# Side-chain swaps in a minibinder against D,D-heptose 1,7-bisphosphate phosphatase

Target, the alphaproteobacterial D,D-heptose 1,7-bisphosphate phosphatase: MNDKMILPEGATFVDGVFHQNLRPEKTSKPRPALFLDRDGCVVLEAHYLHKVKDVDVIVGAADVIARANALEIAVVFVTNQAGVGYGYFGWPDFFQVQNEILGQLAKQGAQVDGVYACPFHEKGKPPYDHPDHPARKPNPGMLMSAAEELNLDLGRSWIIGDRAGDLEAGLNAGLAGGVHVATGHGRREGEREAALALNAKNFQALAANSIADIKQLIGLFS

Starting minibinder, 66 residues: MSEAERMIEETIEKIREAKRRLREGDGAAKEEILRLKYKLFKILRKNIGLPEDEAMVKLDKYMKEA

Computed backbone of the complex, before any changes:
Amino acid sequence: MNDKMILPEGATFVDGVFHQNLRPEKTSKPRPALFLDRDGCVVLEAHYLHKVKDVDVIVGAADVIARANALEIAVVFVTNQAGVGYGYFGWPDFFQVQNEILGQLAKQGAQVDGVYACPFHEKGKPPYDHPDHPARKPNPGMLMSAAEELNLDLGRSWIIGDRAGDLEAGLNAGLAGGVHVATGHGRREGEREAALALNAKNFQALAANSIADIKQLIGLFS
Amino acid sequence: MSEAERMIEETIEKIREAKRRLREGDGAAKEEILRLKYKLFKILRKNIGLPEDEAMVKLDKYMKEA
């Protein structure tokens, strides 16, 4: 089944999770990373986004990513893709959408270093029906995989997302902090409050209106 | 004992210790337990070589028993 599917450059499946390394490591020392949720953070939320025509990169996302590139900060997408697990669309649809997103970012001078996508959900169809897969956010598995594969310093890294579960994955992985954005699902009742409640001695939980506003907000860009 | 079996036992013991600290009010232990769970999963998949479904079943059992 997977042996007949053409994978994007740098991509493989590890434990059923999509892993993609788009920029081979150049240094032996770990880099900090900017972990980004995809839907509702980098692109407008489109409810199980699976068609190229529905890709809409959020204003300012490319600028933030390009700035991270200039500062030697790794940029890594970490996305729960339960739509694949439910069978609403397949990996080829995910590949087409992901390639379009990367292409639009590249036209604006922004490069992504890695992409991690987890199809697992308790209500998924086999083989994706695991009830609490280690890779599914808020579990830290995708972030920990990225750190190992891309040589990242999680303790200096940040996660940006529109759901409290995104920041919680960062907390669970030992990141320095996370920023909750109001785009996508970020304005749902209780969501922002739950995200900010993750603030702790060793994890800063902050809020912004969109990804466009994070450069002046977090020390990662200083 | 094989190297993989030793790695599993060491990870389980760390999970037990973290669970004790969580019960004693150390909230940061919750995050540690989740990181140790991920590591245990990878040992089962990579070092033992269990199929994904079997690794998930065994992981759940270890987490409950630790």

The binder's second helix lay across a helical patch of the target that included P140, M144 and N172, and reached toward loop residues D15, D132 and P134. Its third helix met the target's loops around F120, H130 and H133.

All structures and binding outcomes here were estimated by computation, and none was measured. Each mutant was made from the best design so far, the incumbent, and compared with it. Swaps always refer to binder residues.

## D53S and M56S

In the third helix, D53 grazed the target's H130, while M56 rested against H130, H133 and P134. Changing both to serine was predicted to weaken binding, and the starting design stayed. S56 hydrogen-bonded to H130, and S53 had no lasting partner. A small polar group probably could not replace methionine's broad coverage of the loop, though neither swap was tested alone.

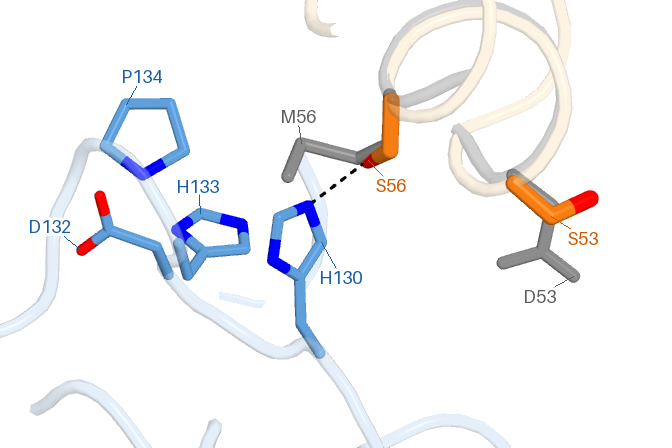
D53S and M56S beside target H130, H133 and P134, with old side chains in gray, new ones in orange and target residues in blue. In every panel, a dashed line is a polar contact in that particular model; the description keeps to bonds found in a majority of the models.

## E31P and K46R

In the second helix, E31 lay against the target's L171 and N172, while K46 made no consistent contact. By the model, this mutant was far more likely to bind, and it became the incumbent. P31 touched N172, and R46 stayed free. Proline may have steadied the early part of the helix, or losing a negative charge may have suited this acidic site, but the two swaps' effects could not be separated.

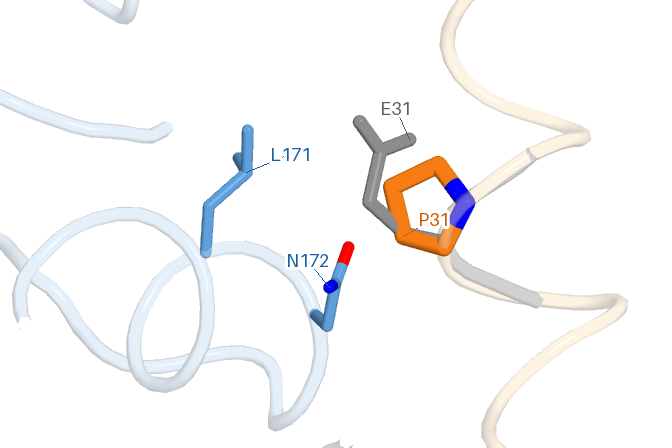
E31P beside target L171 and N172.

## P31Q and F41K

P31 touched the target's N172, and F41, farther along the helix, covered its D15 and P134. Predicted binding fell sharply, and the pair was dropped. Q31 reached L171 and N172, while K41 kept P134 and hydrogen-bonded to H133. The binder's E52 left F120 and sat close to D15. Repulsion between those acids, or the loss of either ring, could have contributed.

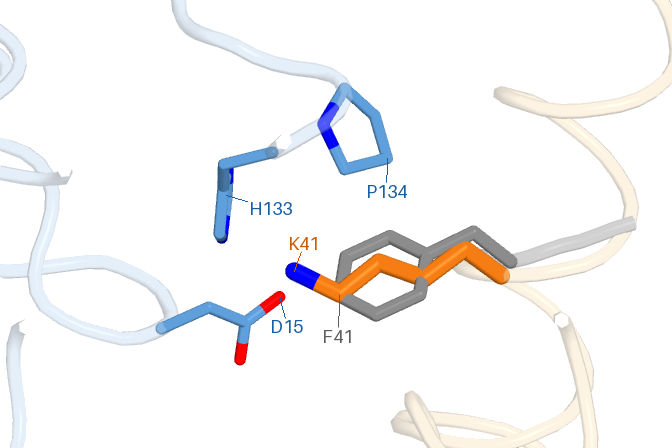
F41K beside target D15, H133 and P134.

## E52P

E52, in the third helix, leaned on the target's D15 and F120 and hydrogen-bonded to H133. Proline left predicted binding about the same, so the incumbent stayed. P52 held no stable contact, suggesting that glutamate's interactions had been worth little overall, perhaps because they placed one acid near another.

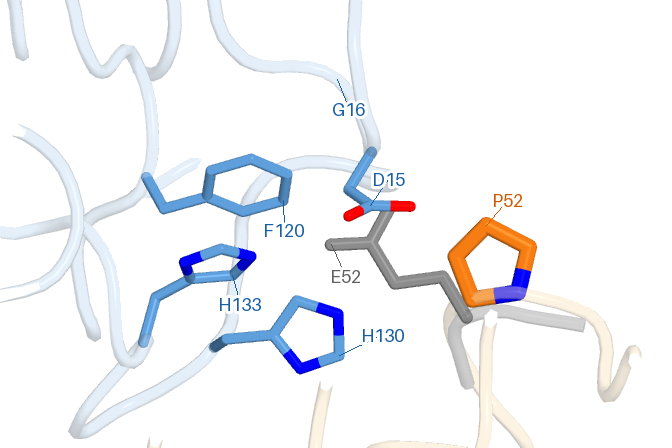
E52P beside target D15, F120 and H133.

## L34Q

The second helix's L34 sat against the target's P140 and N172. With glutamine there, the model judged binding less likely, and leucine was retained. Q34 touched the same residues, and the binder's P31 added L171, so the contacts alone did not explain the decline. A polar amide may have been a poorer neighbor for the nonpolar ring of P140.

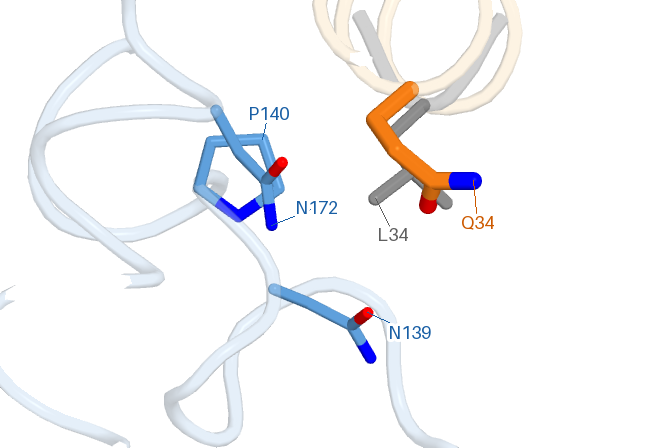
L34Q beside target N139, P140 and N172.

## K37G and E52P

K37, midway along the second helix, formed a salt bridge with the target's D132, while E52 met D15, F120 and H133. The pair was predicted to weaken binding greatly and was not kept. Neither new residue held on to the target. Because E52P alone had changed little, glycine was the likely cause: it left no side chain to meet the loop and tends to destabilize helices.

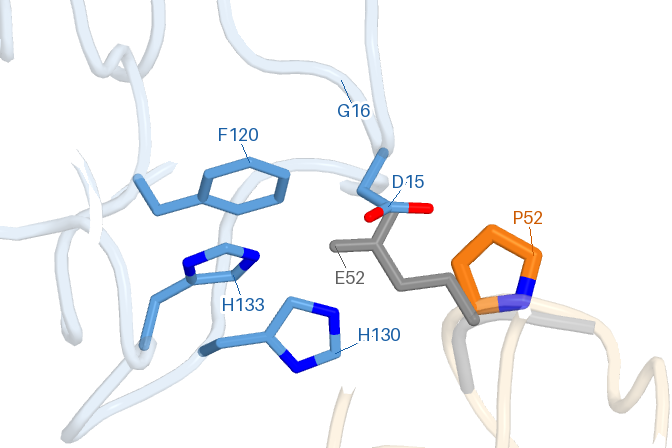
E52P with target D15, F120, H130 and H133.

## R35Y and E52F

R35 lay along the target's M144 and A173 and hydrogen-bonded to the backbone of N172. E52 still contacted D15, F120 and H133. Two aromatic replacements made the mutant much less likely to bind, by the model, and the incumbent held.

Y35 kept only M144, while F52 met D15, H130 and H133. Elsewhere, binder residues P31 and Y38 gained contacts, but L34 lost P140 and M56 lost H130. The bulky rings may have shifted how both helices sat.

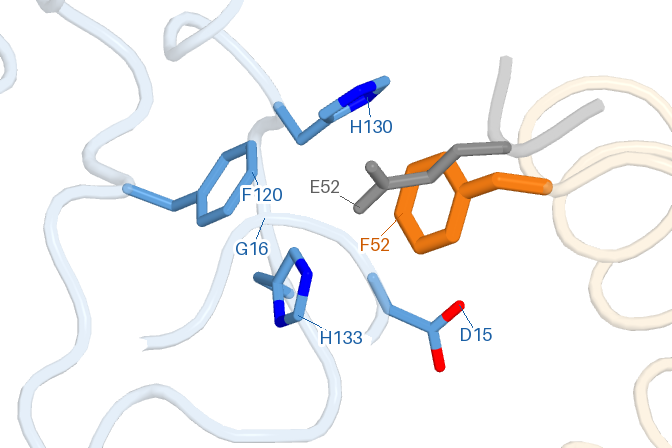
E52F beside target D15, H130 and H133.

## F41M

The ring of F41 rested on the target's D15 and P134. Methionine made no appreciable difference to predicted binding and was not adopted. It only brushed those residues, and the binder's E52 lost F120 and H133, while its K37 gained a hydrogen bond to the backbone of D132. These changes may have offset each other, and a ring at position 41 appeared dispensable.

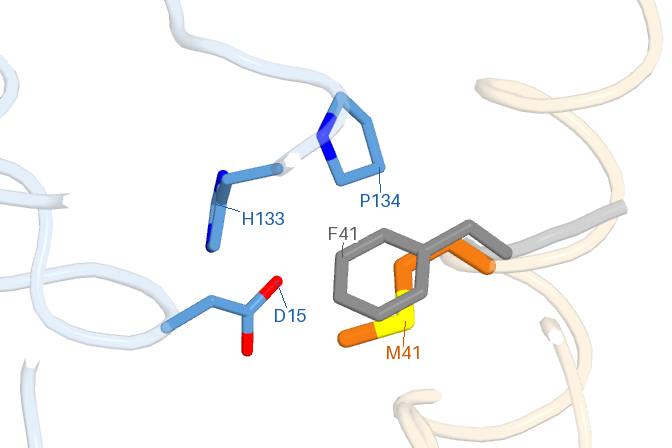
F41M beside target D15, H133 and P134.

## K42Y and R45Y

Late in the second helix, K42 skimmed the target's D15, and R45 lay against it in a salt bridge. The model rated the double tyrosine mutant far less likely to bind, so it was set aside. It could not be placed reliably on the target, leaving its contacts unknown. Removing two positive charges beside D15 was a plausible cause, as was the added bulk.

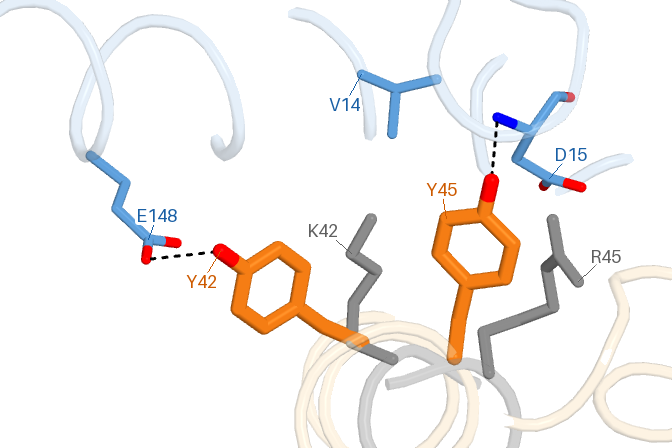
K42Y and R45Y with target V14, D15 and E148.

## K37H

K37 still paired with the target's D132 through a salt bridge. Histidine was predicted to strengthen binding, and it joined P31 and R46 in the incumbent. H37 settled against the target's P134, as did the binder's L59. Binder Y38 gained a hydrogen bond to E148, although E52 lost F120 and H133. Taken with the glycine mutant, this suggested that the position needed a side chain against the loop, and that a compact ring could serve better than a charge pair.

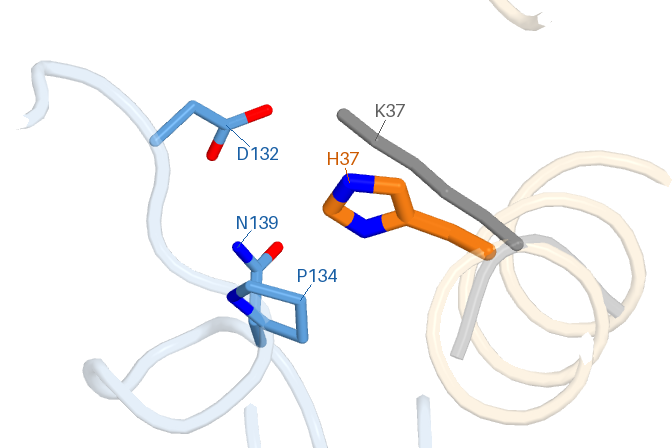
K37H beside target D132, P134 and N139.

## L59R

L59, in the third helix, now rested on the target's P134. Arginine brought a large drop in predicted binding, so leucine stayed. R59 hardly reached P134, and the binder's H37 lost that contact. Binder Y38 exchanged E148 for P134 and the backbone of G141. A long, charged side chain probably disrupted the snug packing around the proline.

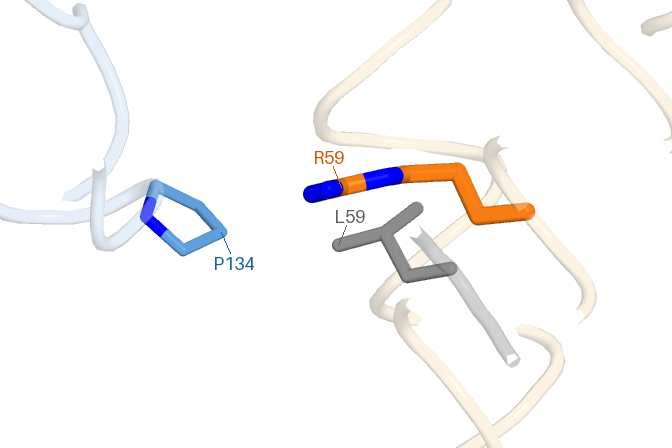
L59R beside target P134.

## L34K and F41H

L34 contacted the target's P140 and N172, and F41 its D15 and P134. Together these swaps made binding more likely, by the model, and both were carried forward. Each new residue kept the old partners, and K34 added a hydrogen bond to N139. The binder's E52 regained its bond to H133, though close to the like charge of D15.

Lysine's hydrocarbon stem may have stood in for leucine while its tip reached a polar partner. Neither swap was isolated, so the gain belonged to the pair.

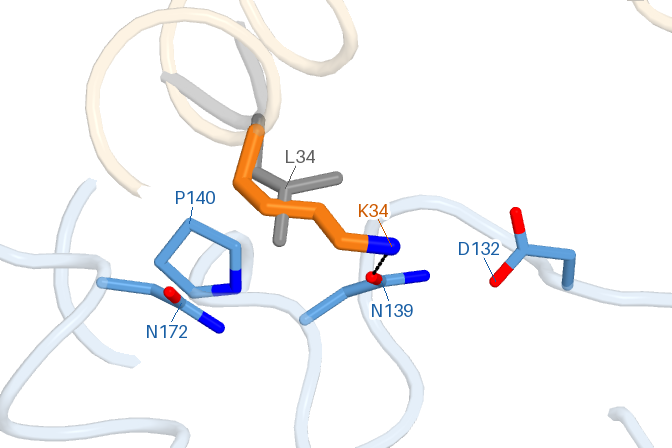
L34K beside target D132, N139, P140 and N172.

## K34D and E52G

K34 bonded to the target's N139 and lay over P140 and N172, while E52 bonded to H133 near D15. This mutant was predicted to bind far more weakly and was discarded. D34 kept its packing but bonded to N172 instead of N139, G52 lost contact, and binder Y38 lost its bond to E148. A new bond from binder D60 to H130 apparently did not compensate. A short acid may have suited the neighborhood of the target's D132 poorly, and glycine may have loosened the third helix.

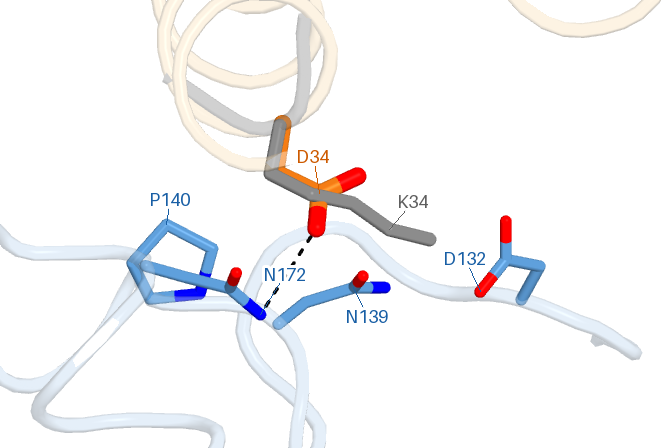
K34D beside target D132, N139, P140 and N172.

## H41R

H41 sat against the target's D15 and P134. Arginine was predicted to weaken binding severely, and histidine remained. Yet R41 formed a salt bridge with D15 and hydrogen bonds to its backbone and to H133, while binder D53 lost a bond to H130. These contacts did not account for so large a decline. Confining a long, charged side chain may have cost more than the new bonds returned.

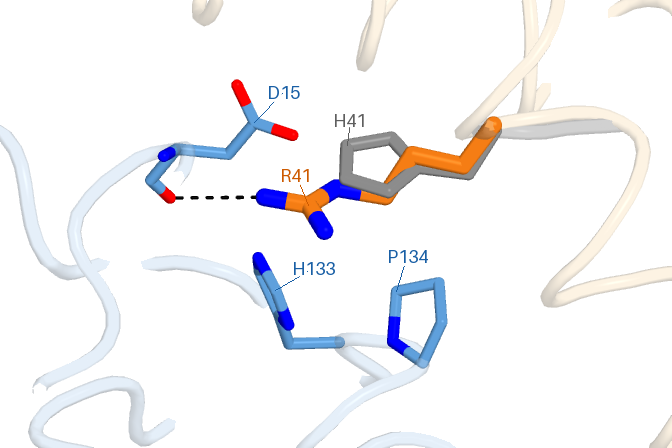
H41R beside target D15, H133 and P134.

## D53A and M56S

In the incumbent, D53 hydrogen-bonded to the target's H130, and M56 spanned H130, H133 and P134. The smaller side chains left the mutant less likely to bind, by the model, and were not kept. A53 lost contact and S56 reached only H130, although binder R46 gained a salt bridge with D15. As in the earlier M56S mutant, reduced loop coverage was a likely reason, again entangled with a swap at position 53.

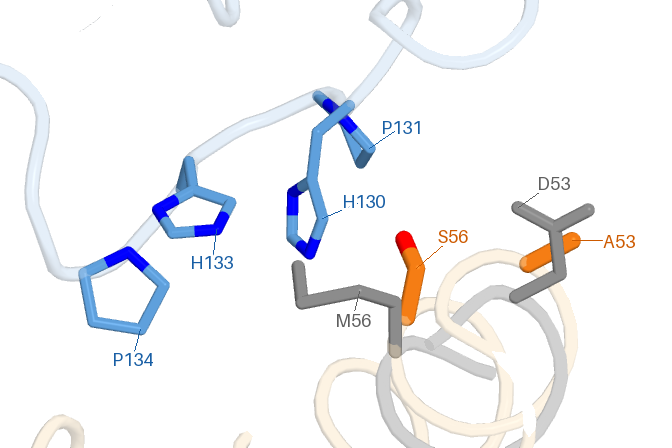
D53A and M56S beside target H130, H133 and P134.

## R35I

R35 ran along the target's M144, N172 and A173 and bonded to the backbone of N172. Predicted binding was essentially unchanged with isoleucine, and the incumbent stood. I35 touched only M144, and binder P31 lost L171. Nonpolar contact with M144 may have been enough here. Tyrosine had also kept that contact, but it was bulkier and came with a second swap.

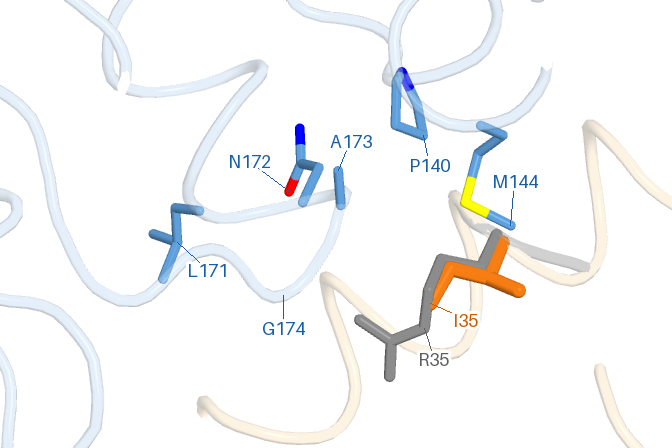
R35I beside target M144, N172 and A173.

## The final design

The best design carried E31P, L34K, K37H, F41H and K46R, and by the model it was far more likely to bind than the start.

Final sequence: MSEAERMIEETIEKIREAKRRLREGDGAAKPEIKRLHYKLHKILRRNIGLPEDEAMVKLDKYMKEA

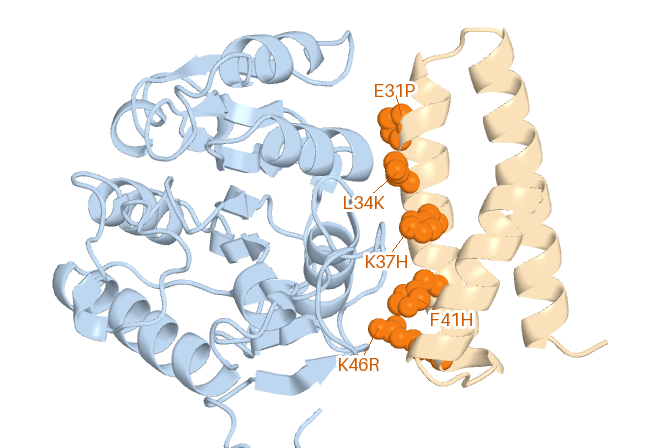
The final complex, with the target in pale blue, the binder in pale orange and side chains that differ from the start as orange spheres.

## What this target wanted from a binder

On the target's helical patch, the predictions favored proline at binder position 31 against L171 and N172, and lysine at 34 across P140 to N139, though both arrived in paired swaps. Position 35 accepted arginine or isoleucine against M144. Binder Y38, never varied, lay on G141 and M144 and bonded to S145 and E148.

Along the loops, they favored surrounding the target's P134 with histidines at binder positions 37 and 41, methionine at 56 and leucine at 59. Binder R45 supplied a positive partner for D15, and D53 bonded to H130. Glutamate's contacts at position 52 seemed expendable.

The predictions argued most directly against arginine at 41 or 59 and glutamine at 34. Paired swaps also cautioned against glycine at 37, aspartate at 34, small residues at 53 and 56, aromatics at 35 and 52, and tyrosines replacing the positive charges near D15. Overall, they favored close packing around the target's P134 over adding long, charged side chains there, even ones that made extra bonds.